Scientist: This site mixes greasy side chains with charged ones, so a binder has to cover hydrophobic surface without stranding polar groups. The target is a Geodermatophilaceae protein of the polyketide cyclase / dehydrase and lipid transport family, and the binder is a 72-residue minibinder.

The target sequence is: MRMRCGFTTEASAEQVLRAYTDFTDRRLETWRDTLRPEDFAVVDVGDTWAVVREGSLRMGVVLRYEWDDPGGVRWTLLESTFCQRGAGRLTVTPREEGGARVEIAIEEHGPKGVLGPVVLALKGLLGPHVLARASKRSLDRFAREDRAAS

The starting binder is: SKFKLASASDFTAKDIKELLSSALIAARSFAKIEAIAEEDISEEEAEELLSEEEKKKLNIAAYNLQKYLFYQ

Predicted starting complex, target first:
């Protein structure tokens, strides 16, 4: 399965990168529409990388995030309920009008069990809309809240 | 501990039904949003033209799909 989506946000490129690379408890606040405390655990974190468990215990992943390259975040799938291999990339570009453009690319392969093929098919078909909609909503709110706190 | 993932065999019939039901609702809602938007307005603006019941159903379906399909 390969999917790509893009969206614009009022969040700046710096705000987008900060939202995606903050692995403190603030992550639960920023992404509260989609991420609950029981669905998030930090395994380890470094200056430009993190290993985390995200999602439910039934439909969960262990990911290694890396952000040592400017303007983006990359991740690899270390473990997953539904597939054997995966990777993703986020890139963010400032807009002249303000805010940023975000592009996300994900690939996941080797579906597990009977449900794995169904999950990967649904991600490919609905993923661009679902992921873009949820991410834009959270980032736009984060930008508003970050402005209010300053 | 928090790092152990469940196997696919831990999925219940209720989980599968919720996943597929949410996928159907989301697919119908996105198709309607695209039809309303055409090339005249954004999909975000078109979504605001849905009824309150339709918006609520989409929000629940999108939340369930994110929970079952995606990570942040």
């Amino acid at each position: 399965m390969r999917m790509r989506c893009g969206f614009t946000t009022e969040a700046s490129a710096e705000q987008v990168l900060r939202a995606y690379t903050d692995f403190t408890d603030r992550r639960l606040e920023t992404w509260r529409d989609t991420l609950r405390p029981e669905d998030f655990a930090v395994v380890d974190v470094g200056d430009t990388w993190a290993v985390v468990r995200e999602g439910s215990l039934r439909m969960g992943v262990v990911l290694r995030y890396e952000w040592d390259d400017p303007g983006g975040v990359r991740w690899t799938l270390l473990e997953s309920t539904f597939c054997q291999r995966g990777a993703g990339r986020l890139t963010v570009t400032p807009r002249e009008e303000g805010g940023a453009r975000v592009e996300i690319a994900i690939e996941e392969h080797g579906p597990k069990g009977v449900l794995g093929p169904v999950v990967l098919a649904l991600k490919g078909l609905l993923g661009p809309h679902v992921l873009a909609r949820a991410s834009k909503r959270s980032l736009d709110r984060f930008a508003r809240e970050d402005r209010a706190a300053s | 501990s928090k790092f152990k993932l469940a196997s696919a065999s831990d999925f219940t019939a209720k989980d599968i039904k919720e996943l597929l039901s949410s996928a159907l609702i989301a697919a119908r809602s996105f198709a309607k949003i695209e039809a309303i938007a055409e090339e005249d307005i954004s999909e975000e603006e078109a979504e605001e033209l849905l009824s309150e019941e339709e918006k609520k159903k989409l929000n629940i379906a999108a939340y369930n799909l994110q929970k079952y399909l995606f990570y942040q």

Colleague: Every structure here is a model, and each effect on binding is computed from those models, with nothing measured. Each trial edits the template, the best binder so far.

Scientist: What happens with tyrosine in place of Lys4 and asparagine in place of Gln72?

Colleague: Predicted affinity holds steady. Either residue at loop position 4 only grazes the target. The shorter Asn72 keeps a backbone hydrogen bond to target Glu54 but loses glutamine's contacts with Arg27, Trp31, Thr34 and Tyr65. The contacts don't explain why that costs nothing.

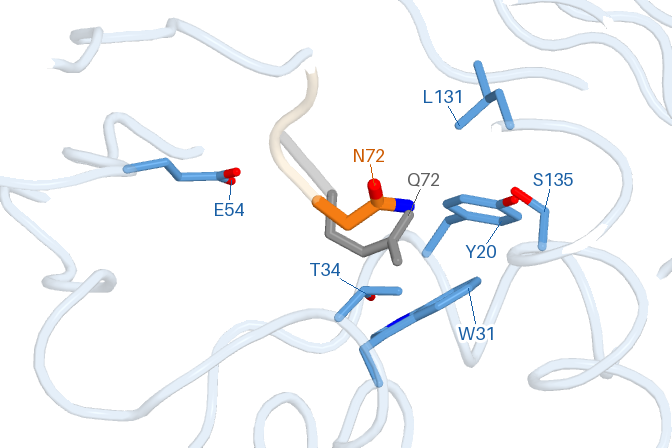
Asparagine in place of Gln72 near target Trp31, Thr34 and Glu54, with the old side chain gray, the new one orange and target residues blue. Each close-up shows one of several predicted models, with close polar atoms joined by dashes; the text counts only contacts that most of the models share.

Scientist: And tyrosine in place of Phe3, with phenylalanine in place of Gln66?

Colleague: Predicted affinity rises, and this becomes the template. Loop residue 3 trades target Val43 for Val62 and Glu79. In the third helix, Gln66 meets only target Thr34, whereas phenylalanine also reaches Val130, Leu131 and Ala134. A ring plausibly suits that hydrophobic patch, but the edits arrive together, so neither can take the credit.

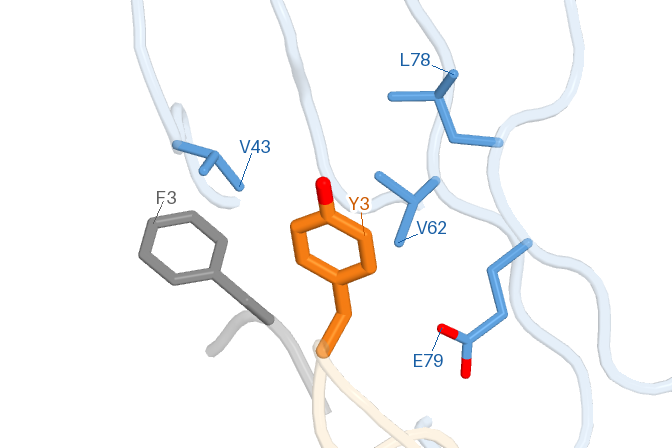
Tyrosine in place of Phe3 near target Val43, Val62 and Glu79, with the old binder laid onto the new pose.

Scientist: What about asparagine in place of Gln72 alone?

Colleague: The predicted effect is neutral. The binder's last residue again keeps its backbone bond to target Glu54 while letting go of Arg27 and Trp31. Glutamine's extra reach appears dispensable, though the template retains it.

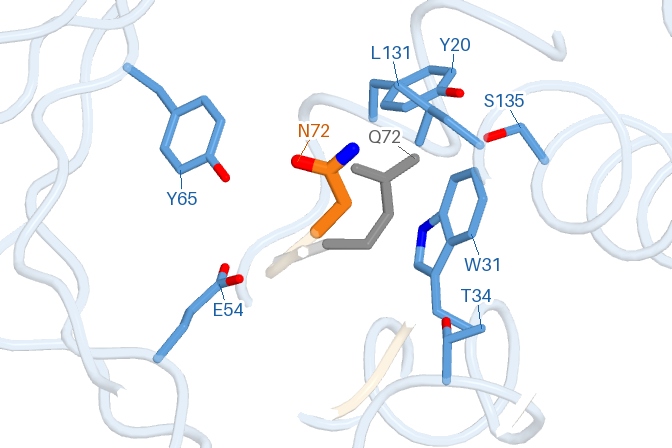
Asparagine in place of Gln72 among target Tyr20, Trp31, Thr34 and Glu54.

Scientist: Suppose we put tyrosine in place of Lys2 and aspartate in place of Glu47?

Colleague: Predicted affinity falls, so both are dropped. Glu47, in the second helix, forms salt bridges with target Arg133 and Arg137, while the shorter aspartate reaches only Arg133. Position 2 has little contact either way, but binder Ser1 and Tyr3 lose target Glu79. Either disturbance could be responsible.

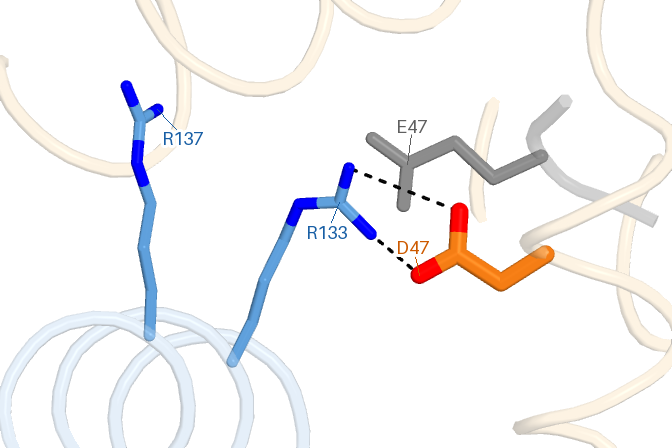
Aspartate in place of Glu47 beside target Arg133 and Arg137.

Scientist: How does glutamine in place of Ala6 fare?

Colleague: It leaves predicted affinity about the same. This loop residue keeps its backbone-to-backbone hydrogen bond with target Leu57, and its side-chain contact moves from Arg58 to Leu57. Either residue can supply that bond, which may explain the tolerance.

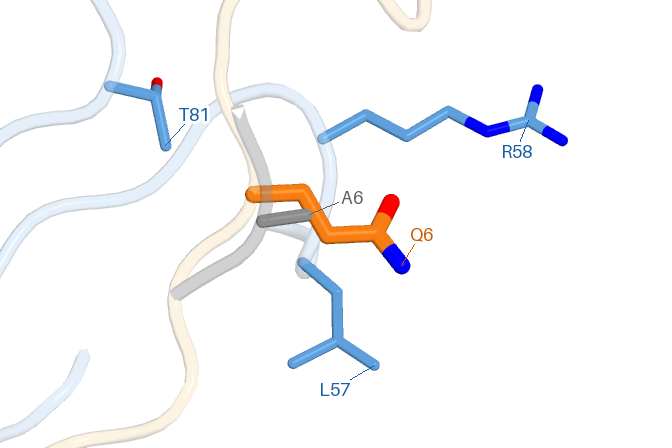
Glutamine in place of Ala6 near target Leu57, Arg58 and Thr81.

Scientist: Aspartate in place of Ser9?

Colleague: There is no real change in predicted affinity. Neither residue has a lasting hold on the target from this loop position, so the added charge seems to have nothing to attract or disturb.

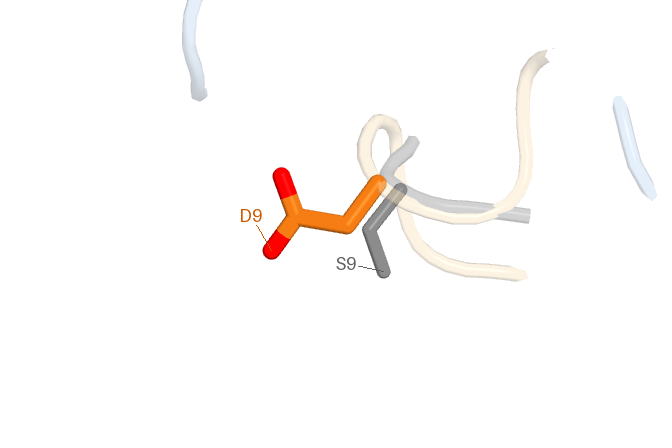
Aspartate in place of Ser9, with no target residue close enough to draw.

Scientist: What does glycine in place of Lys4 do?

Colleague: The predicted effect is positive, and glycine joins the template. Position 4 still only brushes target Leu57, but its neighbours gain: binder Tyr3 meets target Val43, the Ser7 backbone bonds to target Lys112, and Ser9 hydrogen-bonds to target Thr81. Glycine's flexibility may let the loop settle in a way that lysine, or the earlier tyrosine, does not.

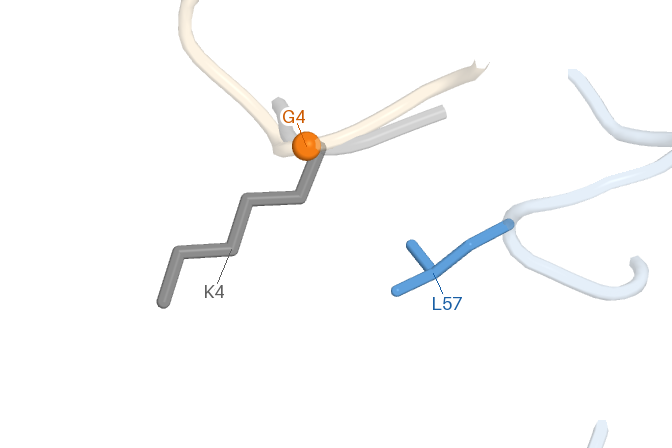
Glycine in place of Lys4 near target Leu57.

Scientist: And valine in place of Ala27?

Colleague: Predicted affinity is much the same. In the first helix, valine rests against target Leu126, which alanine only skims. Binder Leu69 and Phe70 meanwhile lose target Lys123 and Met3, respectively, perhaps offsetting the closer fit.

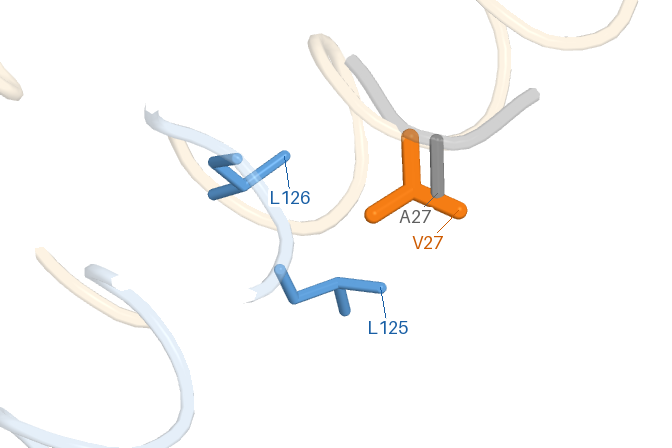
Valine in place of Ala27 beside target Leu125 and Leu126.

Scientist: What about histidine in place of Phe66?

Colleague: The predicted effect is negligible, and phenylalanine stays. The smaller, more polar ring keeps target Thr34 and Val130 but gives up Leu131 and Ala134. Covering the whole patch therefore seems unnecessary.

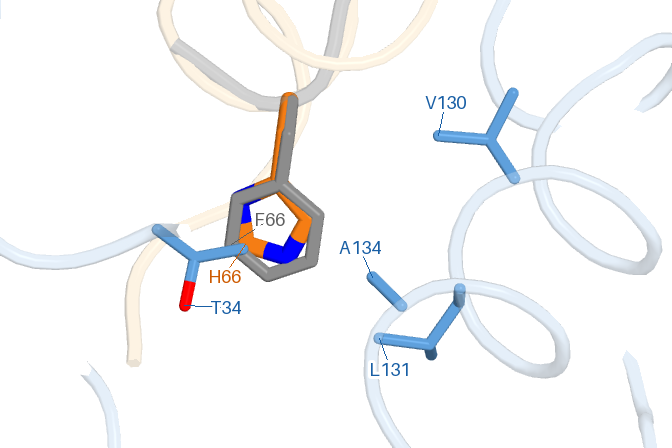
Histidine in place of Phe66 near target Thr34, Val130, Leu131 and Ala134.

Scientist: Now aspartate in place of Ser9, together with aspartate in place of Glu44?

Colleague: Predicted affinity is lower, so neither is kept. In this template, Ser9 hydrogen-bonds to the backbone and side chain of target Thr81 and lies against Phe82. Aspartate loses all that, drifting near Gly113 and Val114, and binder Ser7 and Asp10 lose backbone bonds too. In the second helix, Asp44 scarcely reaches target Lys136, which glutamate lies against. An edit tolerated in a loose loop may hurt once that loop is seated, though the edit at 44 could share the blame.

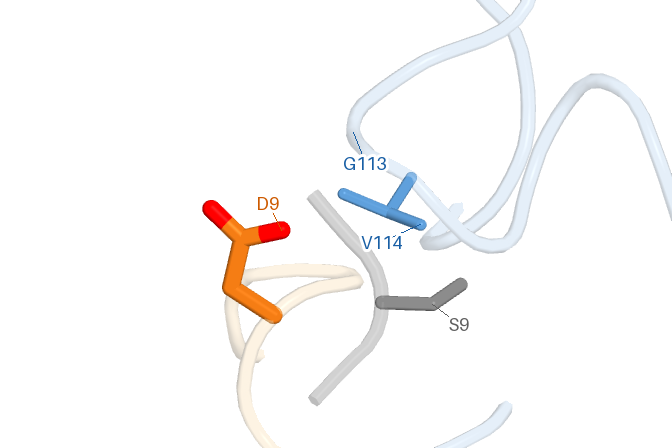
Aspartate in place of Ser9 near target Gly113 and Val114, with the old binder laid onto the new pose.

Scientist: What comes of histidine in place of Tyr68 and tyrosine in place of Phe70?

Colleague: Predicted affinity falls, and the template stands. At the end of the third helix, His68 largely loses tyrosine's contact with target Met59. Phe70, in the tail, nestles among target Met3, Ile106, Lys123, Gly127, Val130 and Leu131. Tyrosine there hydrogen-bonds to the backbone of Lys123 and Gly127 but leaves the others. The new bonds probably don't repay the lost hydrophobic contact, although the two edits can't be separated.

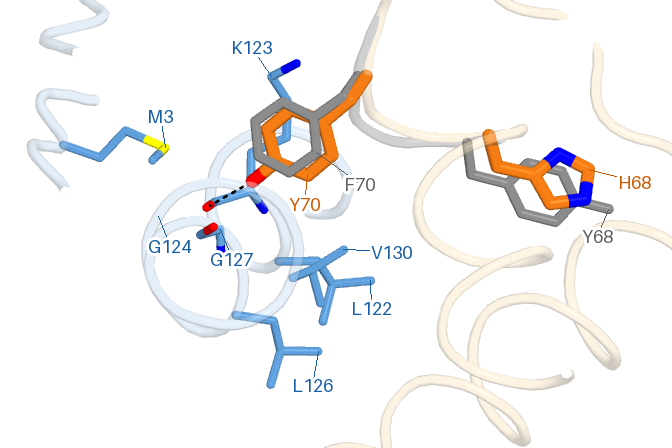
Tyrosine in place of Phe70 and histidine in place of Tyr68, with target Met3, Lys123, Gly127 and Val130.

Scientist: Glycine in place of Ala62?

Colleague: Predicted affinity hardly moves. This third-helix alanine is only at the fringe of target Val130 and Arg133, and glycine still skims Val130. The methyl group seems to contribute little.

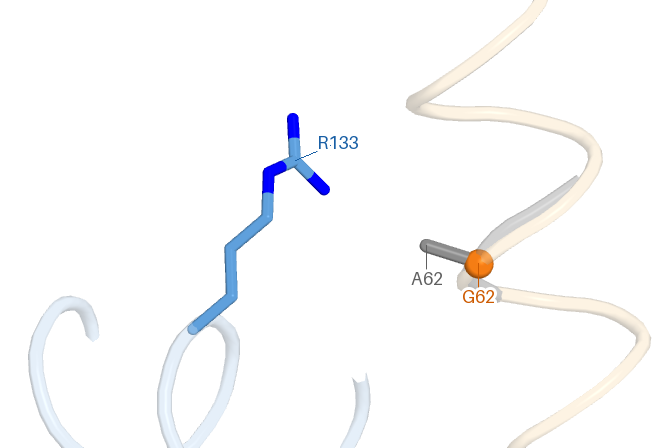
Glycine in place of Ala62 near target Arg133.

Scientist: And leucine in place of Ala27?

Colleague: That has a neutral predicted effect. Leucine extends to target Leu125 as well as Leu126, but binder Phe66, Leu69 and Phe70 each shed some contact. As with valine, bulk here may just redistribute the packing.

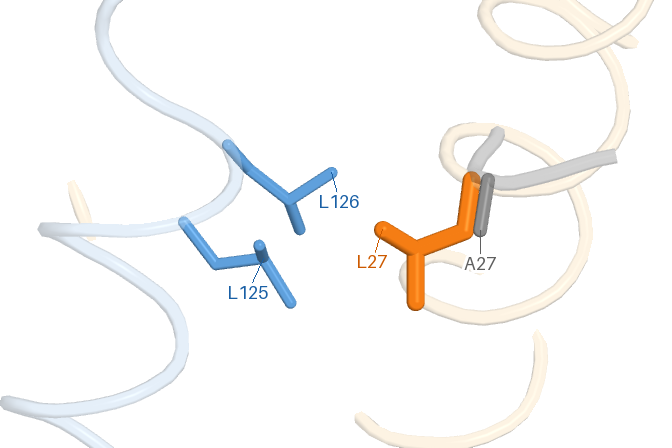
Leucine in place of Ala27 beside target Leu125 and Leu126.

Scientist: How about leucine in place of Phe11?

Colleague: Predicted affinity stays level. From the loop before the first helix, leucine holds target Met59 and Leu115 but loses Phe82 and Val119. Binder Asp15 also loses its salt bridge to target Arg58. A smaller hydrophobic side chain appears sufficient.

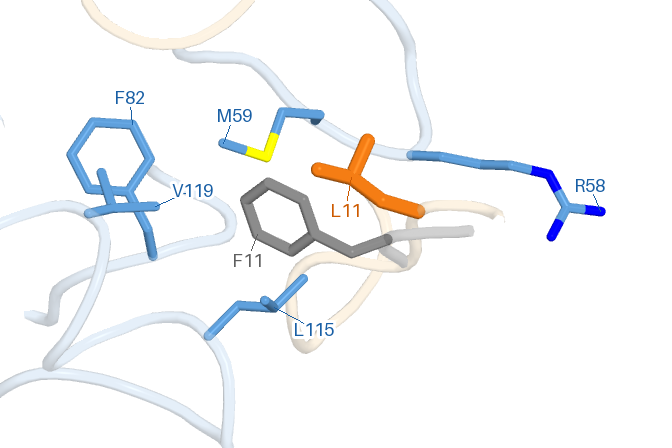
Leucine in place of Phe11 among target Met59, Phe82, Leu115 and Val119.

Scientist: What if glutamine in place of Ala6 accompanies leucine in place of Phe11?

Colleague: Together they leave predicted affinity essentially unchanged, as each does alone. Gln6 keeps the backbone bond to target Leu57 and touches Arg58, while Leu11 again retains only Met59 and Leu115. No hidden cooperation shows up.

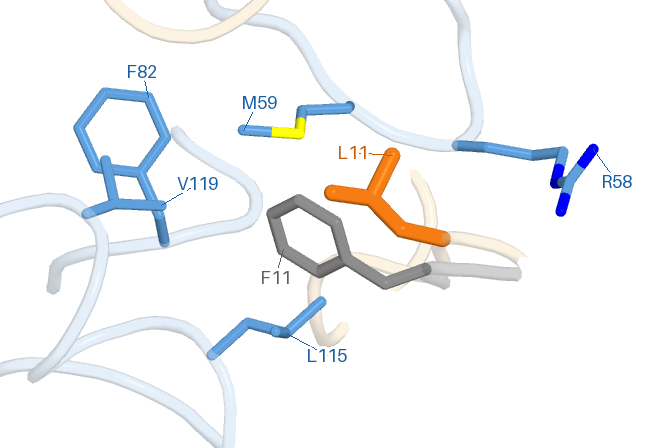
Leucine in place of Phe11 near target Arg58, Met59, Phe82 and Leu115.

Scientist: Proline in place of Ala8?

Colleague: The predicted effect is about nil. Proline keeps alanine's contact with target Lys112 and adds Gly113. Binder Ser7 loses its backbone bond to Lys112, while Tyr3 and Leu5 gain backbone bonds to target Glu79. The stiffer loop seems to swap one attachment for another.

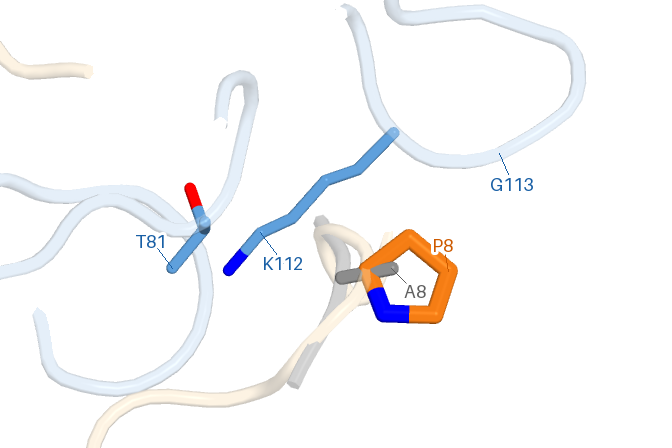
Proline in place of Ala8 near target Thr81, Lys112 and Gly113.

Scientist: And glycine in place of Glu43?

Colleague: Predicted affinity is neither clearly higher nor lower. This second-helix glutamate has only a glancing contact with target His129 in the template, and glycine has none, so there is apparently little to lose.

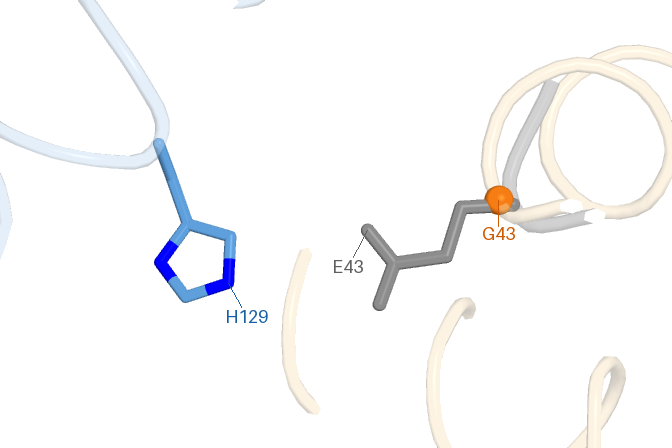
Glycine in place of Glu43 near target His129.

Scientist: Which design comes out best overall?

Colleague: The one with tyrosine in place of Phe3, glycine in place of Lys4 and phenylalanine in place of Gln66. Its predicted affinity is far higher than the starting binder's, and its interface is modelled with confidence.

Its sequence is: SKYGLASASDFTAKDIKELLSSALIAARSFAKIEAIAEEDISEEEAEELLSEEEKKKLNIAAYNLFKYLFYQ

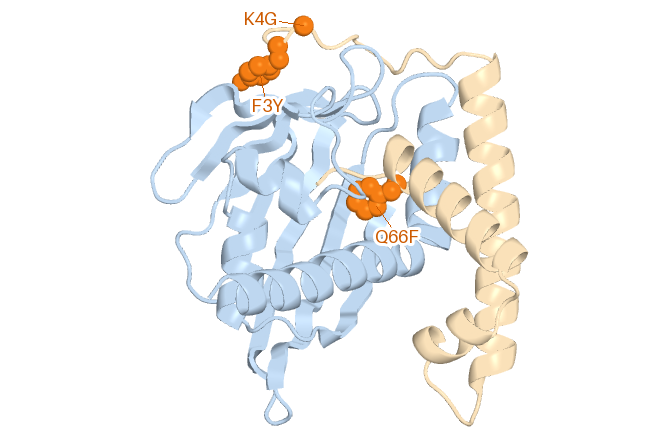
The whole final complex, with the target pale blue, the binder pale orange and side chains that differ from the start as orange spheres.

Scientist: So what does this target want from a binder?

Colleague: The predictions favor a flexible opening loop that lies close along the target. Glycine at binder position 4 is the only edit with a predicted gain of its own. Around it, Tyr3 and Leu5 cover target Val62 and Glu79, the backbone at 6 bonds to Leu57, and a small hydroxyl side chain at 9 engages Thr81. Position 11 suits a hydrophobic residue, either phenylalanine or leucine.

At the other end, they favor a ring at 66, phenylalanine or histidine, against target Thr34 and Val130, with Tyr68 on target Met59 and Phe70 in its hydrophobic pocket. Glutamate at 47 is long enough to span target Arg133 and Arg137. Binder Leu19, Leu69 and Tyr71 also line the interface, though no trial tests them.

The predictions argue against aspartate at 9 in the seated loop, shorter acids at 44 and 47, tyrosine at 2, and more polar rings at 68 and 70, with the caveat that each of those losses comes from paired edits. Extra bulk at 6 or 27 brings no predicted gain, so a new contact is worth judging by what happens across the rest of the interface.